# Refining a nanobody against a Verrucomicrobiota cyclase

The starting design is a nanobody that meets a cyclase from a Verrucomicrobiota bacterium with all three CDR loops. All structures and binding outcomes here are computed predictions, and none comes from an experiment.

Target sequence: MTHLAAALKQRQKGDQSIMYILIRHKVTDFAKWKSVYHEHLPARQKAGLKEVHLLRNTENPNEVILLFSVEDLDKAQAFAASDDLRQAMQRAGVSDKPDVYFLE

Starting nanobody: EVQLVESGGGLVQPGGSLRLSCAASGFNLWFASLAWYRQAPGKGRELVAGITFNDRTDYADSVKGRFTISRDNAKNTLYLQMNSLRPEDTAVYYCAATPNWNSLSEEDFKYWGQGTLVTVSS

A model of the two together, with the target as the first chain:
Amino acid sequence: MTHLAAALKQRQKGDQSIMYILIRHKVTDFAKWKSVYHEHLPARQKAGLKEVHLLRNTENPNEVILLFSVEDLDKAQAFAASDDLRQAMQRAGVSDKPDVYFLE
Amino acid sequence: EVQLVESGGGLVQPGGSLRLSCAASGFNLWFASLAWYRQAPGKGRELVAGITFNDRTDYADSVKGRFTISRDNAKNTLYLQMNSLRPEDTAVYYCAATPNWNSLSEEDFKYWGQGTLVTVSS
């Protein structure tokens, strides 16, 4: 087992401590992204992800920061890995690699 | 209907380079942990390199400094750049993916490609 795999397995033992996910990404057009984001609400609700904050960088209004609370880690992981979300991200115009932080 | 398809394997001389690709379909690489494994003749399958969705990387000691794992999530594709290849790098190389954010354990990888053969020989 590699060092990283061992470290990740140790974090999995404490996965009840993941209460929030912070995501930062850029979008090609905020209005277009927001429309897709709004339409996708039922999928997020089904995944147990609740919007705590939706924020925009004042110096780059196409940089979006989202804070979600996580009710069910397994459902959130399945949703995040779904082809549905991948397609929604493409439709919404997500234009860089998201940064993701797990928070407690 | 998740598929992972490796390409880029082949025959190279020692000291040569290859770039392996793994194309994913039916799966969202933006939020997945990914890995390259290899299996040489007569040996068990071993982790070569892993990358989390937050781009934390890990490498087997035998490949550190020579191999680089990377991905292009917009193209849903994982890569392995292999430089300074040695005969002991000869193996079938496998792409693997898991939706689990916190695991690079082999048992947690749900999706596997069929492999691409890399042969390093004079």
């Amino acid at each position: 087992m590699t060092h990283l795999a061992a470290a990740l397995k140790q974090r999995q033992k404490g996965d009840q401590s993941i209460m929030y996910i912070l995501i930062r990404h850029k979008v090609t057009d905020f209005a277009k992204w927001k429309s897709v984001y709004h339409e996708h609400l039922p999928a997020r609700q089904k995944a147990g992800l609740k919007e705590v904050h939706l924020l925009r960088n004042t110096e780059n209004p196409n940089e979006v920061i989202l804070l979600f609370s996580v009710e069910d880690l397994d459902k959130a992981q399945a949703f995040a890995a779904s082809d549905d979300l991948r397609q929604a991200m493409q439709r919404a115009g997500v234009s860089d690699k998201p940064d993701v932080y797990f928070l407690e | 209907e998740v598929q992972l398809v490796e390409s880029g394997g082949g025959l190279v001389q020692p000291g040569g380079s290859l770039r392996l690709s793994c194309a994913a379909s039916g799966f969202n690489l933006w939020f997945a942990s990914l890995a390259w494994y290899r299996q040489a003749p007569g040996k068990g399958r071993e982790l070569v390199a892993g990358i989390t969705f937050n781009d934390r990387t890990d490498y087997a000691d035998s490949v550190k400094g020579r191999f680089t794992i990377s991905r292009d999530n917009a193209k849903n594709t994982l890569y392995l750049q292999m430089n300074s290849l040695r005969p002991e790098d000869t193996a079938v190389y496998y792409c693997a993916a898991t939706p689990n954010w916190n695991s690079l354990s082999e048992e947690d990888f749900k999706y596997w490609g069929q492999g691409t053969l890399v042969t390093v020989s004079s």

Numbering runs sequentially along each chain, without an antibody scheme. CDR1 lies against the target's helical surface from Ala80 to Met89. CDR2 meets target Lys97 and the strand bearing Val100 and Phe102, while CDR3 reaches the helix around target Gln77. CDR2 and CDR3 also touch the target's N-terminal segment.

Each design is made from, and compared with, the best so far, called the reference. At first this is the starting nanobody.

## 1. p.Asn28Thr/p.Trp101Val

In CDR1, Asn28 hydrogen-bonds to the target backbone at Ala80 and Ala81 and rests against Arg86. In CDR3, Trp101 nestles among target Ile21, Leu73, Ala76, Gln77, Ala80 and Phe102. Predicted affinity falls sharply. No reliable pose emerges, and the effects of the two replacements cannot be separated.

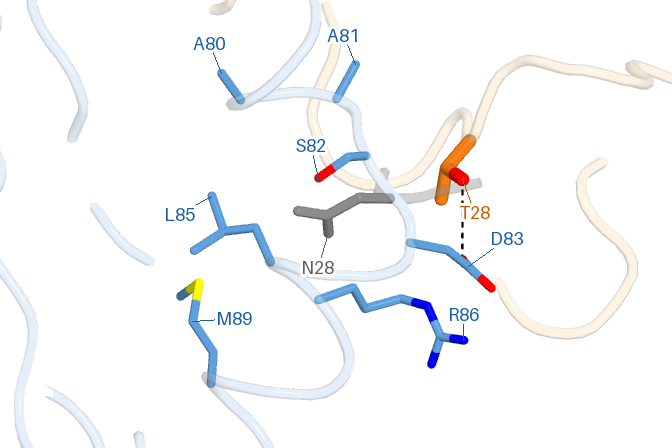
The p.Asn28Thr site, with the old side chain gray, the new one orange, and target residues including Ala80, Ala81 and Arg86 blue. Dashes in these pictures mark polar contacts in a single prediction; some don't hold up in repeat predictions, and the text doesn't count them.

## 2. p.Trp101Val/p.Ser103Met

The same tryptophan replacement now accompanies one at CDR3 Ser103, which grazes target Leu8 and Gln12. This design is predicted to bind worse. Its pose is also uncertain; valine may be too small to cover the tryptophan's patch, though methionine could contribute.

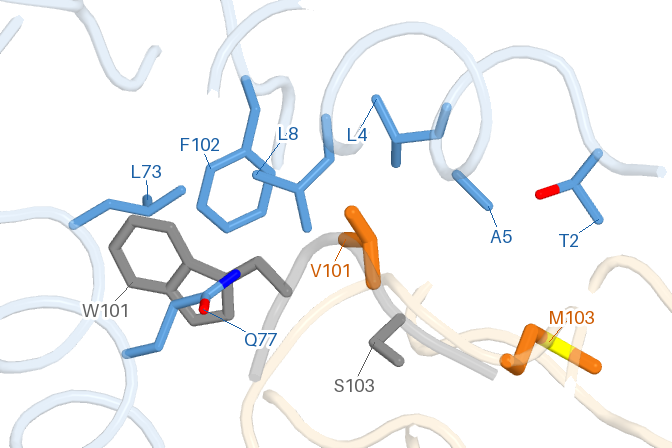
The p.Trp101Val/p.Ser103Met sites with target Leu8, Leu73, Gln77 and Phe102.

## 3. p.Trp101Gly

Binder Trp101 alone changes, giving up the whole side chain that spans target Ile21, Leu73 and Phe102. Predicted affinity falls. There is no dependable pose to inspect, but lost hydrophobic burial and a more flexible loop are plausible causes.

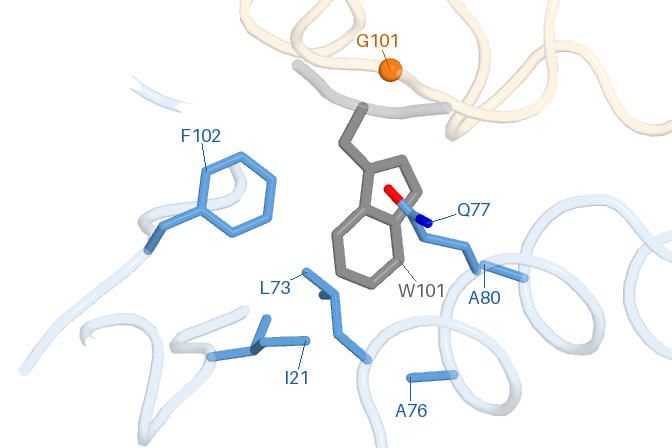
The p.Trp101Gly variant laid onto the earlier pose, with target Ile21, Leu73, Gln77 and Phe102.

## 4. p.Ser105Glu

CDR3 Ser105, in faint contact with target Met1 and Lys9, becomes acidic. Predicted affinity is essentially unchanged. The glutamate finds no lasting partner, so it probably stays in solvent.

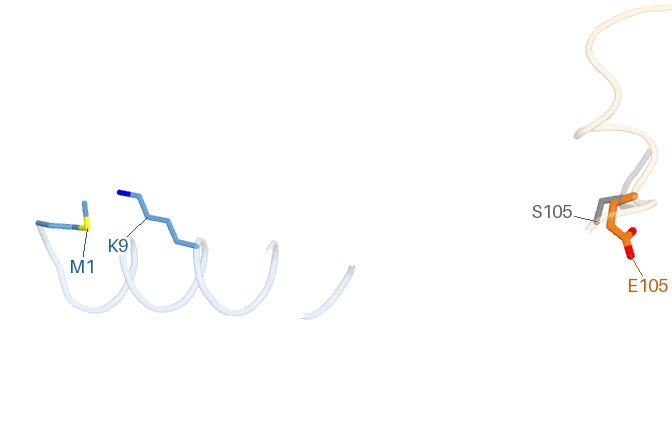
The p.Ser105Glu site with target Met1 and Lys9.

## 5. p.Asp55Leu/p.Pro99Thr

CDR2 Asp55 forms a salt bridge with target Lys97, and CDR3 Pro99 brushes target Gln77 and Ala81. With both replaced, the nanobody is predicted to bind worse. Leu55 hardly reaches Lys97, while Thr99 settles against Ala81. The cost could lie in the lost charge pair, the loss of proline's rigidity, or both.

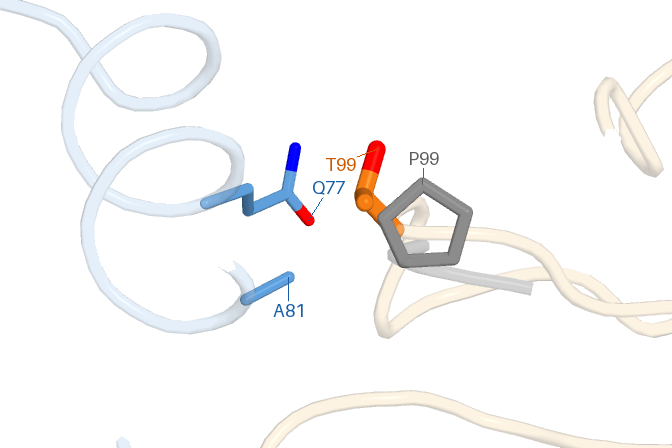
The p.Pro99Thr site with target Gln77 and Ala81.

## 6. p.Asn100Lys

CDR3 Asn100 only skims target Gln77. With lysine here, predicted affinity rises, and this design becomes the reference. Lys100 packs against Gln77, suggesting that its longer side chain reaches the helix better. The gain comes even though binder Asn54 loses its hydrogen bond to the backbone of target Val100.

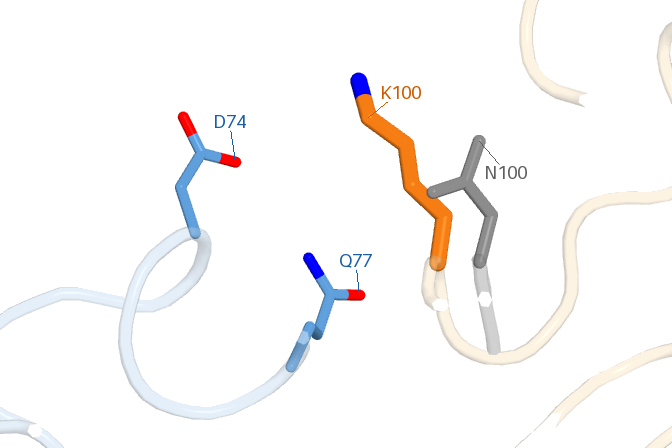
The p.Asn100Lys site with target Asp74 and Gln77.

## 7. p.Ser33Gly/p.Ser105Glu

CDR1 Ser33 has no stable target contact, and binder Ser105 now grazes target Leu8. Predicted binding stays about level. Neither new residue engages the target, which may explain the tolerance, although binder Lys100 loses its packing against target Gln77.

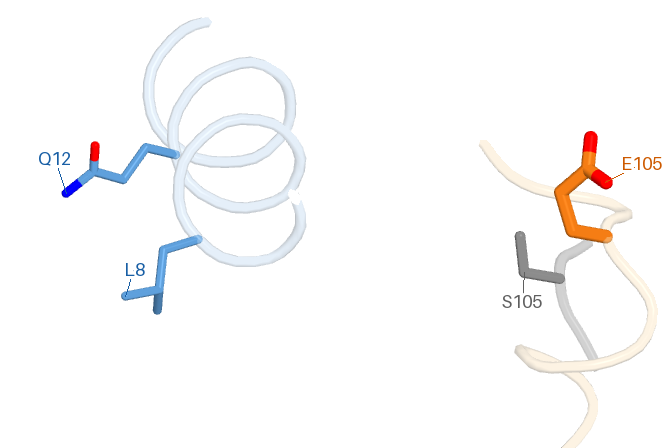
The p.Ser105Glu site with target Leu8 and Gln12.

## 8. p.Ser105Glu

Binder Ser105, lightly touching target Leu8, is replaced on its own in the Lys100 reference. There is no clear shift in predicted affinity. Glu105 lies against target Lys9, but the contact apparently adds little despite the opposite charges.

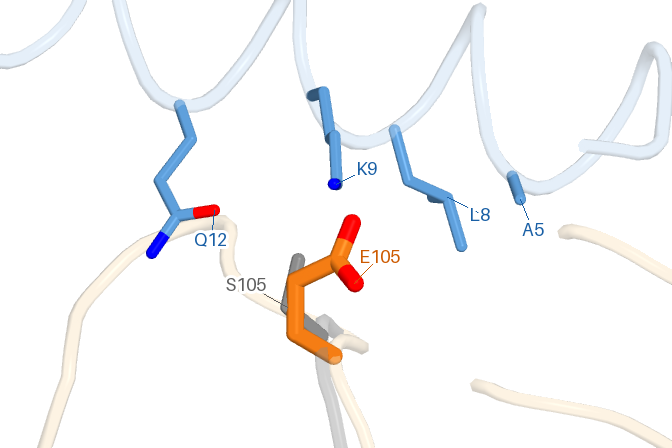
The p.Ser105Glu site with target Ala5, Leu8, Lys9 and Gln12.

## 9. p.Asn28Met

Binder Asn28, hydrogen-bonded to target Ala80 and Ala81, gives way to a longer, nonpolar residue. The design is predicted to bind far worse. Met28 keeps the backbone-to-backbone bond with Ala81 and adds packing against target Leu85 and Met89, but the bond to Ala80 disappears. Binder Trp30 and Lys100 also lose their packing against target Lys97 and Gln77, respectively. Extra hydrophobic contact seems a poor substitute for asparagine's precise polar fit.

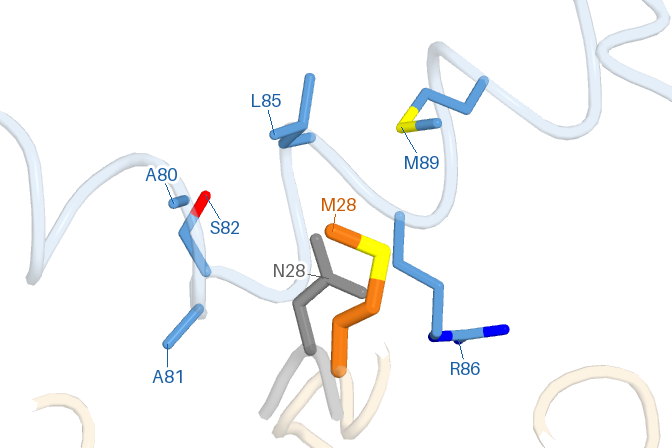
The p.Asn28Met site with target Ala80, Ala81, Leu85 and Met89.

## 10. p.Lys110Gln

Lys110, late in CDR3, makes no persistent contact with the target. Removing its charge leaves predicted affinity about where it was. Gln110 is equally uninvolved, as expected for a position outside the interface.

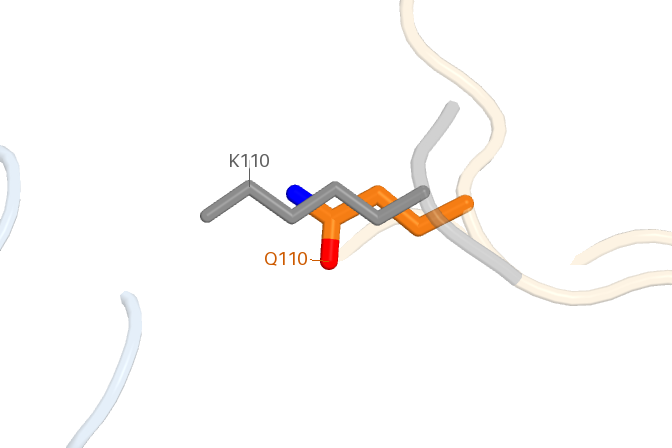
The p.Lys110Gln site, with no target residue near enough to draw.

## 11. p.Asn54Asp

In this reference, CDR2 Asn54 just brushes target Lys97. The aspartate version is predicted to bind about equally well. Its contact with Lys97 remains marginal, so the added charge probably gains no useful pairing.

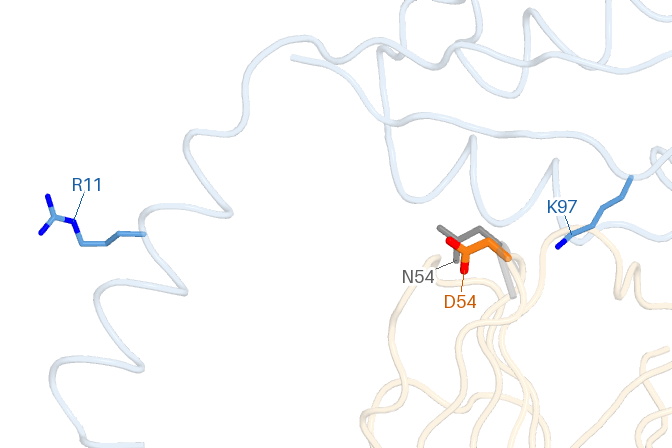
The p.Asn54Asp site with target Arg11 and Lys97.

## 12. p.Phe31Glu/p.Asp58Leu

CDR1 Phe31 sits among target Ala80, Leu85, Met89 and Val100, while CDR2 Asp58 leans on target Leu4. A steep fall in predicted affinity follows, and the binder can no longer be placed reliably. Putting a charge into a hydrophobic patch is a plausible cause, but neither replacement is tested alone.

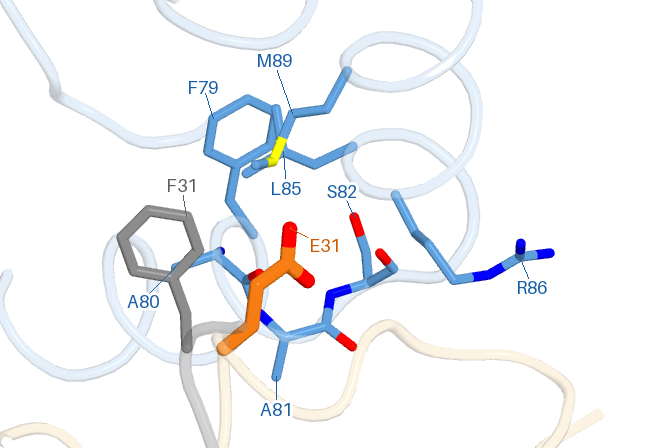
The p.Phe31Glu variant laid onto the earlier pose, with target Ala80, Leu85 and Met89.

## 13. p.Trp30Phe

CDR1 Trp30 covers target Met89, Lys97 and Pro98. With the smaller ring, predicted affinity falls. Phe30 retains Lys97 and Pro98 but misses Met89, suggesting that the indole's reach matters. Elsewhere, binder Asp58 gains a hydrogen bond and packing with target Thr2, and binder Arg56 approaches the like-charged target Arg11.

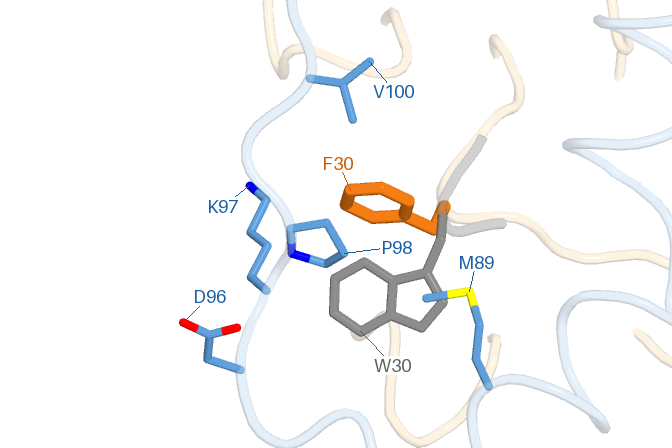
The p.Trp30Phe site with target Met89, Lys97 and Pro98.

## 14. p.Trp30Tyr

The same tryptophan, bridging target Met89 and the Lys97–Pro98 loop, becomes tyrosine. This design is predicted to bind much worse. Tyr30 gains a hydrogen bond to the Pro98 backbone yet also loses Met89, again pointing to ring size. The contacts do not explain why the penalty exceeds phenylalanine's.

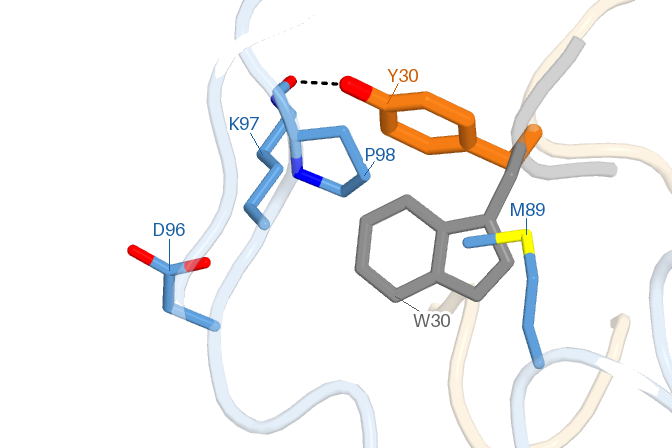
The p.Trp30Tyr site with target Met89, Asp96, Lys97 and Pro98.

## 15. p.Gly26Lys

CDR1 Gly26 makes only glancing contact with target Asp83. Predicted affinity holds steady with lysine. Lys26 rests against Asp83, and binder Asp58 gains hydrogen bonds to target Thr2 and the Ala5 backbone. These peripheral contacts may be too exposed to contribute much.

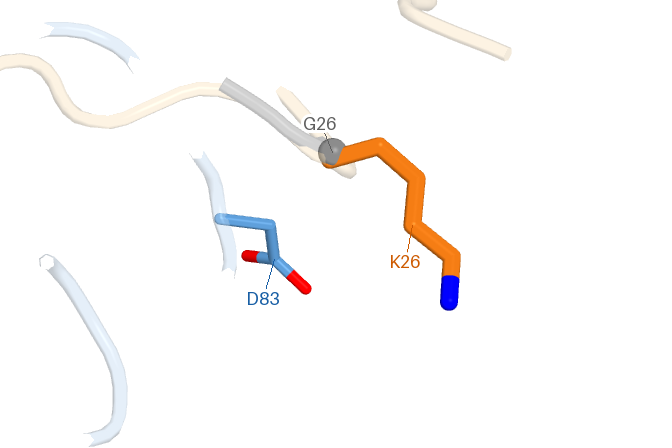
The p.Gly26Lys site with target Asp83.

## 16. p.Phe53Val/p.Lys110Gln

CDR2 Phe53 presses against target Val100 and Phe102, while binder Lys110 has no steady partner. Predicted affinity rises markedly, and both replacements pass into the new reference.

Val53 packs against target Phe102 only, Gln110 stays clear of the target, and binder Asn54 regains its hydrogen bond to the backbone of target Val100. Because p.Lys110Gln alone makes little difference in design 10, valine is the likely source of the gain. Its smaller side chain may let CDR2 sit better against the strand.

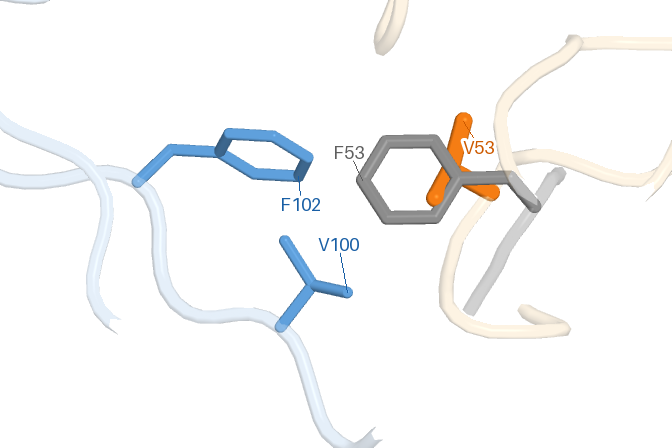
The p.Phe53Val site with target Val100 and Phe102.

## 17. p.Ser105Glu

In the new reference, binder Ser105 has no regular target contact. Glutamate again leaves predicted binding much the same. It grazes target Gln12, while binder Asn102 loses its packing against target Phe102; neither change appears to matter much.

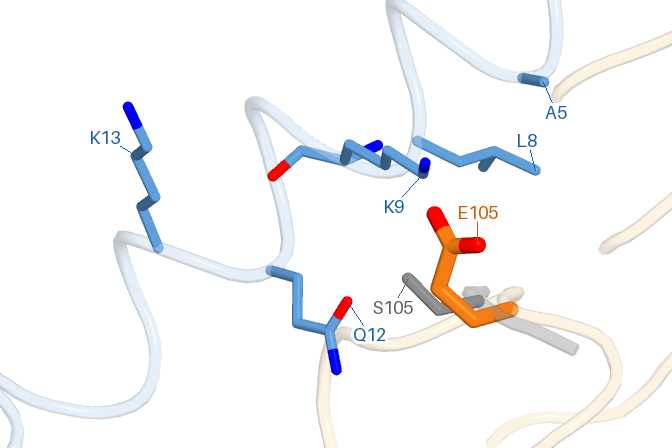
The p.Ser105Glu site with target Leu8, Lys9, Gln12 and Lys13.

## 18. p.Asp58Asn/p.Pro99Ser

Binder Asp58 now lacks a stable partner, and binder Pro99 lies against target Gln77. The design is predicted to bind about as well as the reference. Asn58 remains unengaged and Ser99 keeps the Gln77 contact, so proline seems dispensable in this setting.

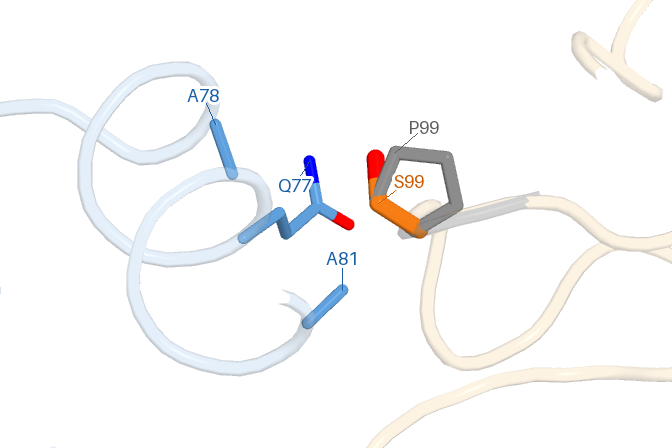
The p.Pro99Ser site with target Gln77, Ala78 and Ala81.

## 19. p.Asp55Ala/p.Ser103Thr

Binder Asp55 holds its salt bridge to target Lys97, whereas binder Ser103 has no lasting contact. Predicted affinity scarcely moves. Neither new residue engages the target, and both the salt bridge and binder Asn54's bond to target Val100 are lost. These polar links appear expendable here, so the regained bond alone is unlikely to explain design 16.

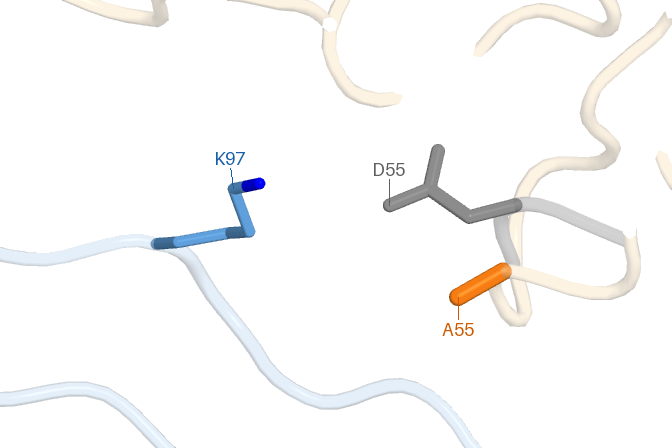
The p.Asp55Ala site with target Lys97.

## The resulting nanobody

The best overall is design 16, which carries p.Phe53Val/p.Asn100Lys/p.Lys110Gln. It is predicted to bind far better than the start, with a confidently modelled interface.

Final sequence: EVQLVESGGGLVQPGGSLRLSCAASGFNLWFASLAWYRQAPGKGRELVAGITVNDRTDYADSVKGRFTISRDNAKNTLYLQMNSLRPEDTAVYYCAATPKWNSLSEEDFQYWGQGTLVTVSS

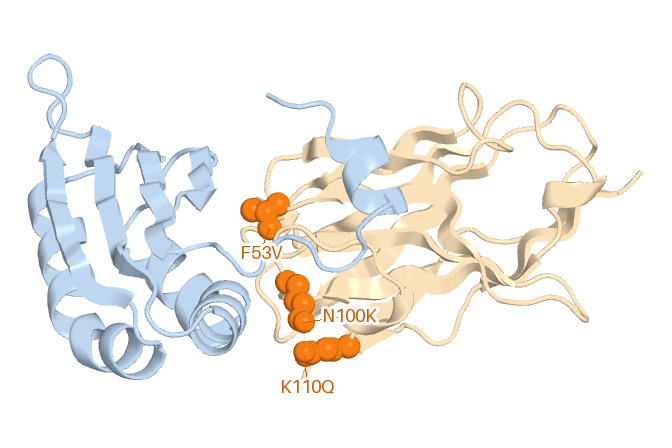
The whole final complex, with the target pale blue, the binder pale orange and the side chains that differ from the start as orange spheres.

## What this target wants from a binder

The predictions favor large aromatic side chains on the target's hydrophobic patches. Binder Trp101 covers the surface around target Ile21, Leu73 and Phe102, and binder Trp30 reaches from target Pro98 to Met89. Binder Phe31 occupies the patch around target Leu85 and Val100, although its importance is inferred from a paired replacement. Beside these rings, binder Asn28 supplies a compact amide suited to the target's backbone at Ala80.

The predicted gains come next to these anchors. Binder position 100 prefers lysine to asparagine against target Gln77, and binder position 53 appears to prefer a small hydrophobic residue against target Phe102.

The models argue against shrinking either tryptophan, trading Asn28 for hydrophobic bulk and, less certainly, placing a charge at position 31. New charges at binder positions 26, 54 and 105 bring no clear predicted benefit, even with an oppositely charged target residue nearby.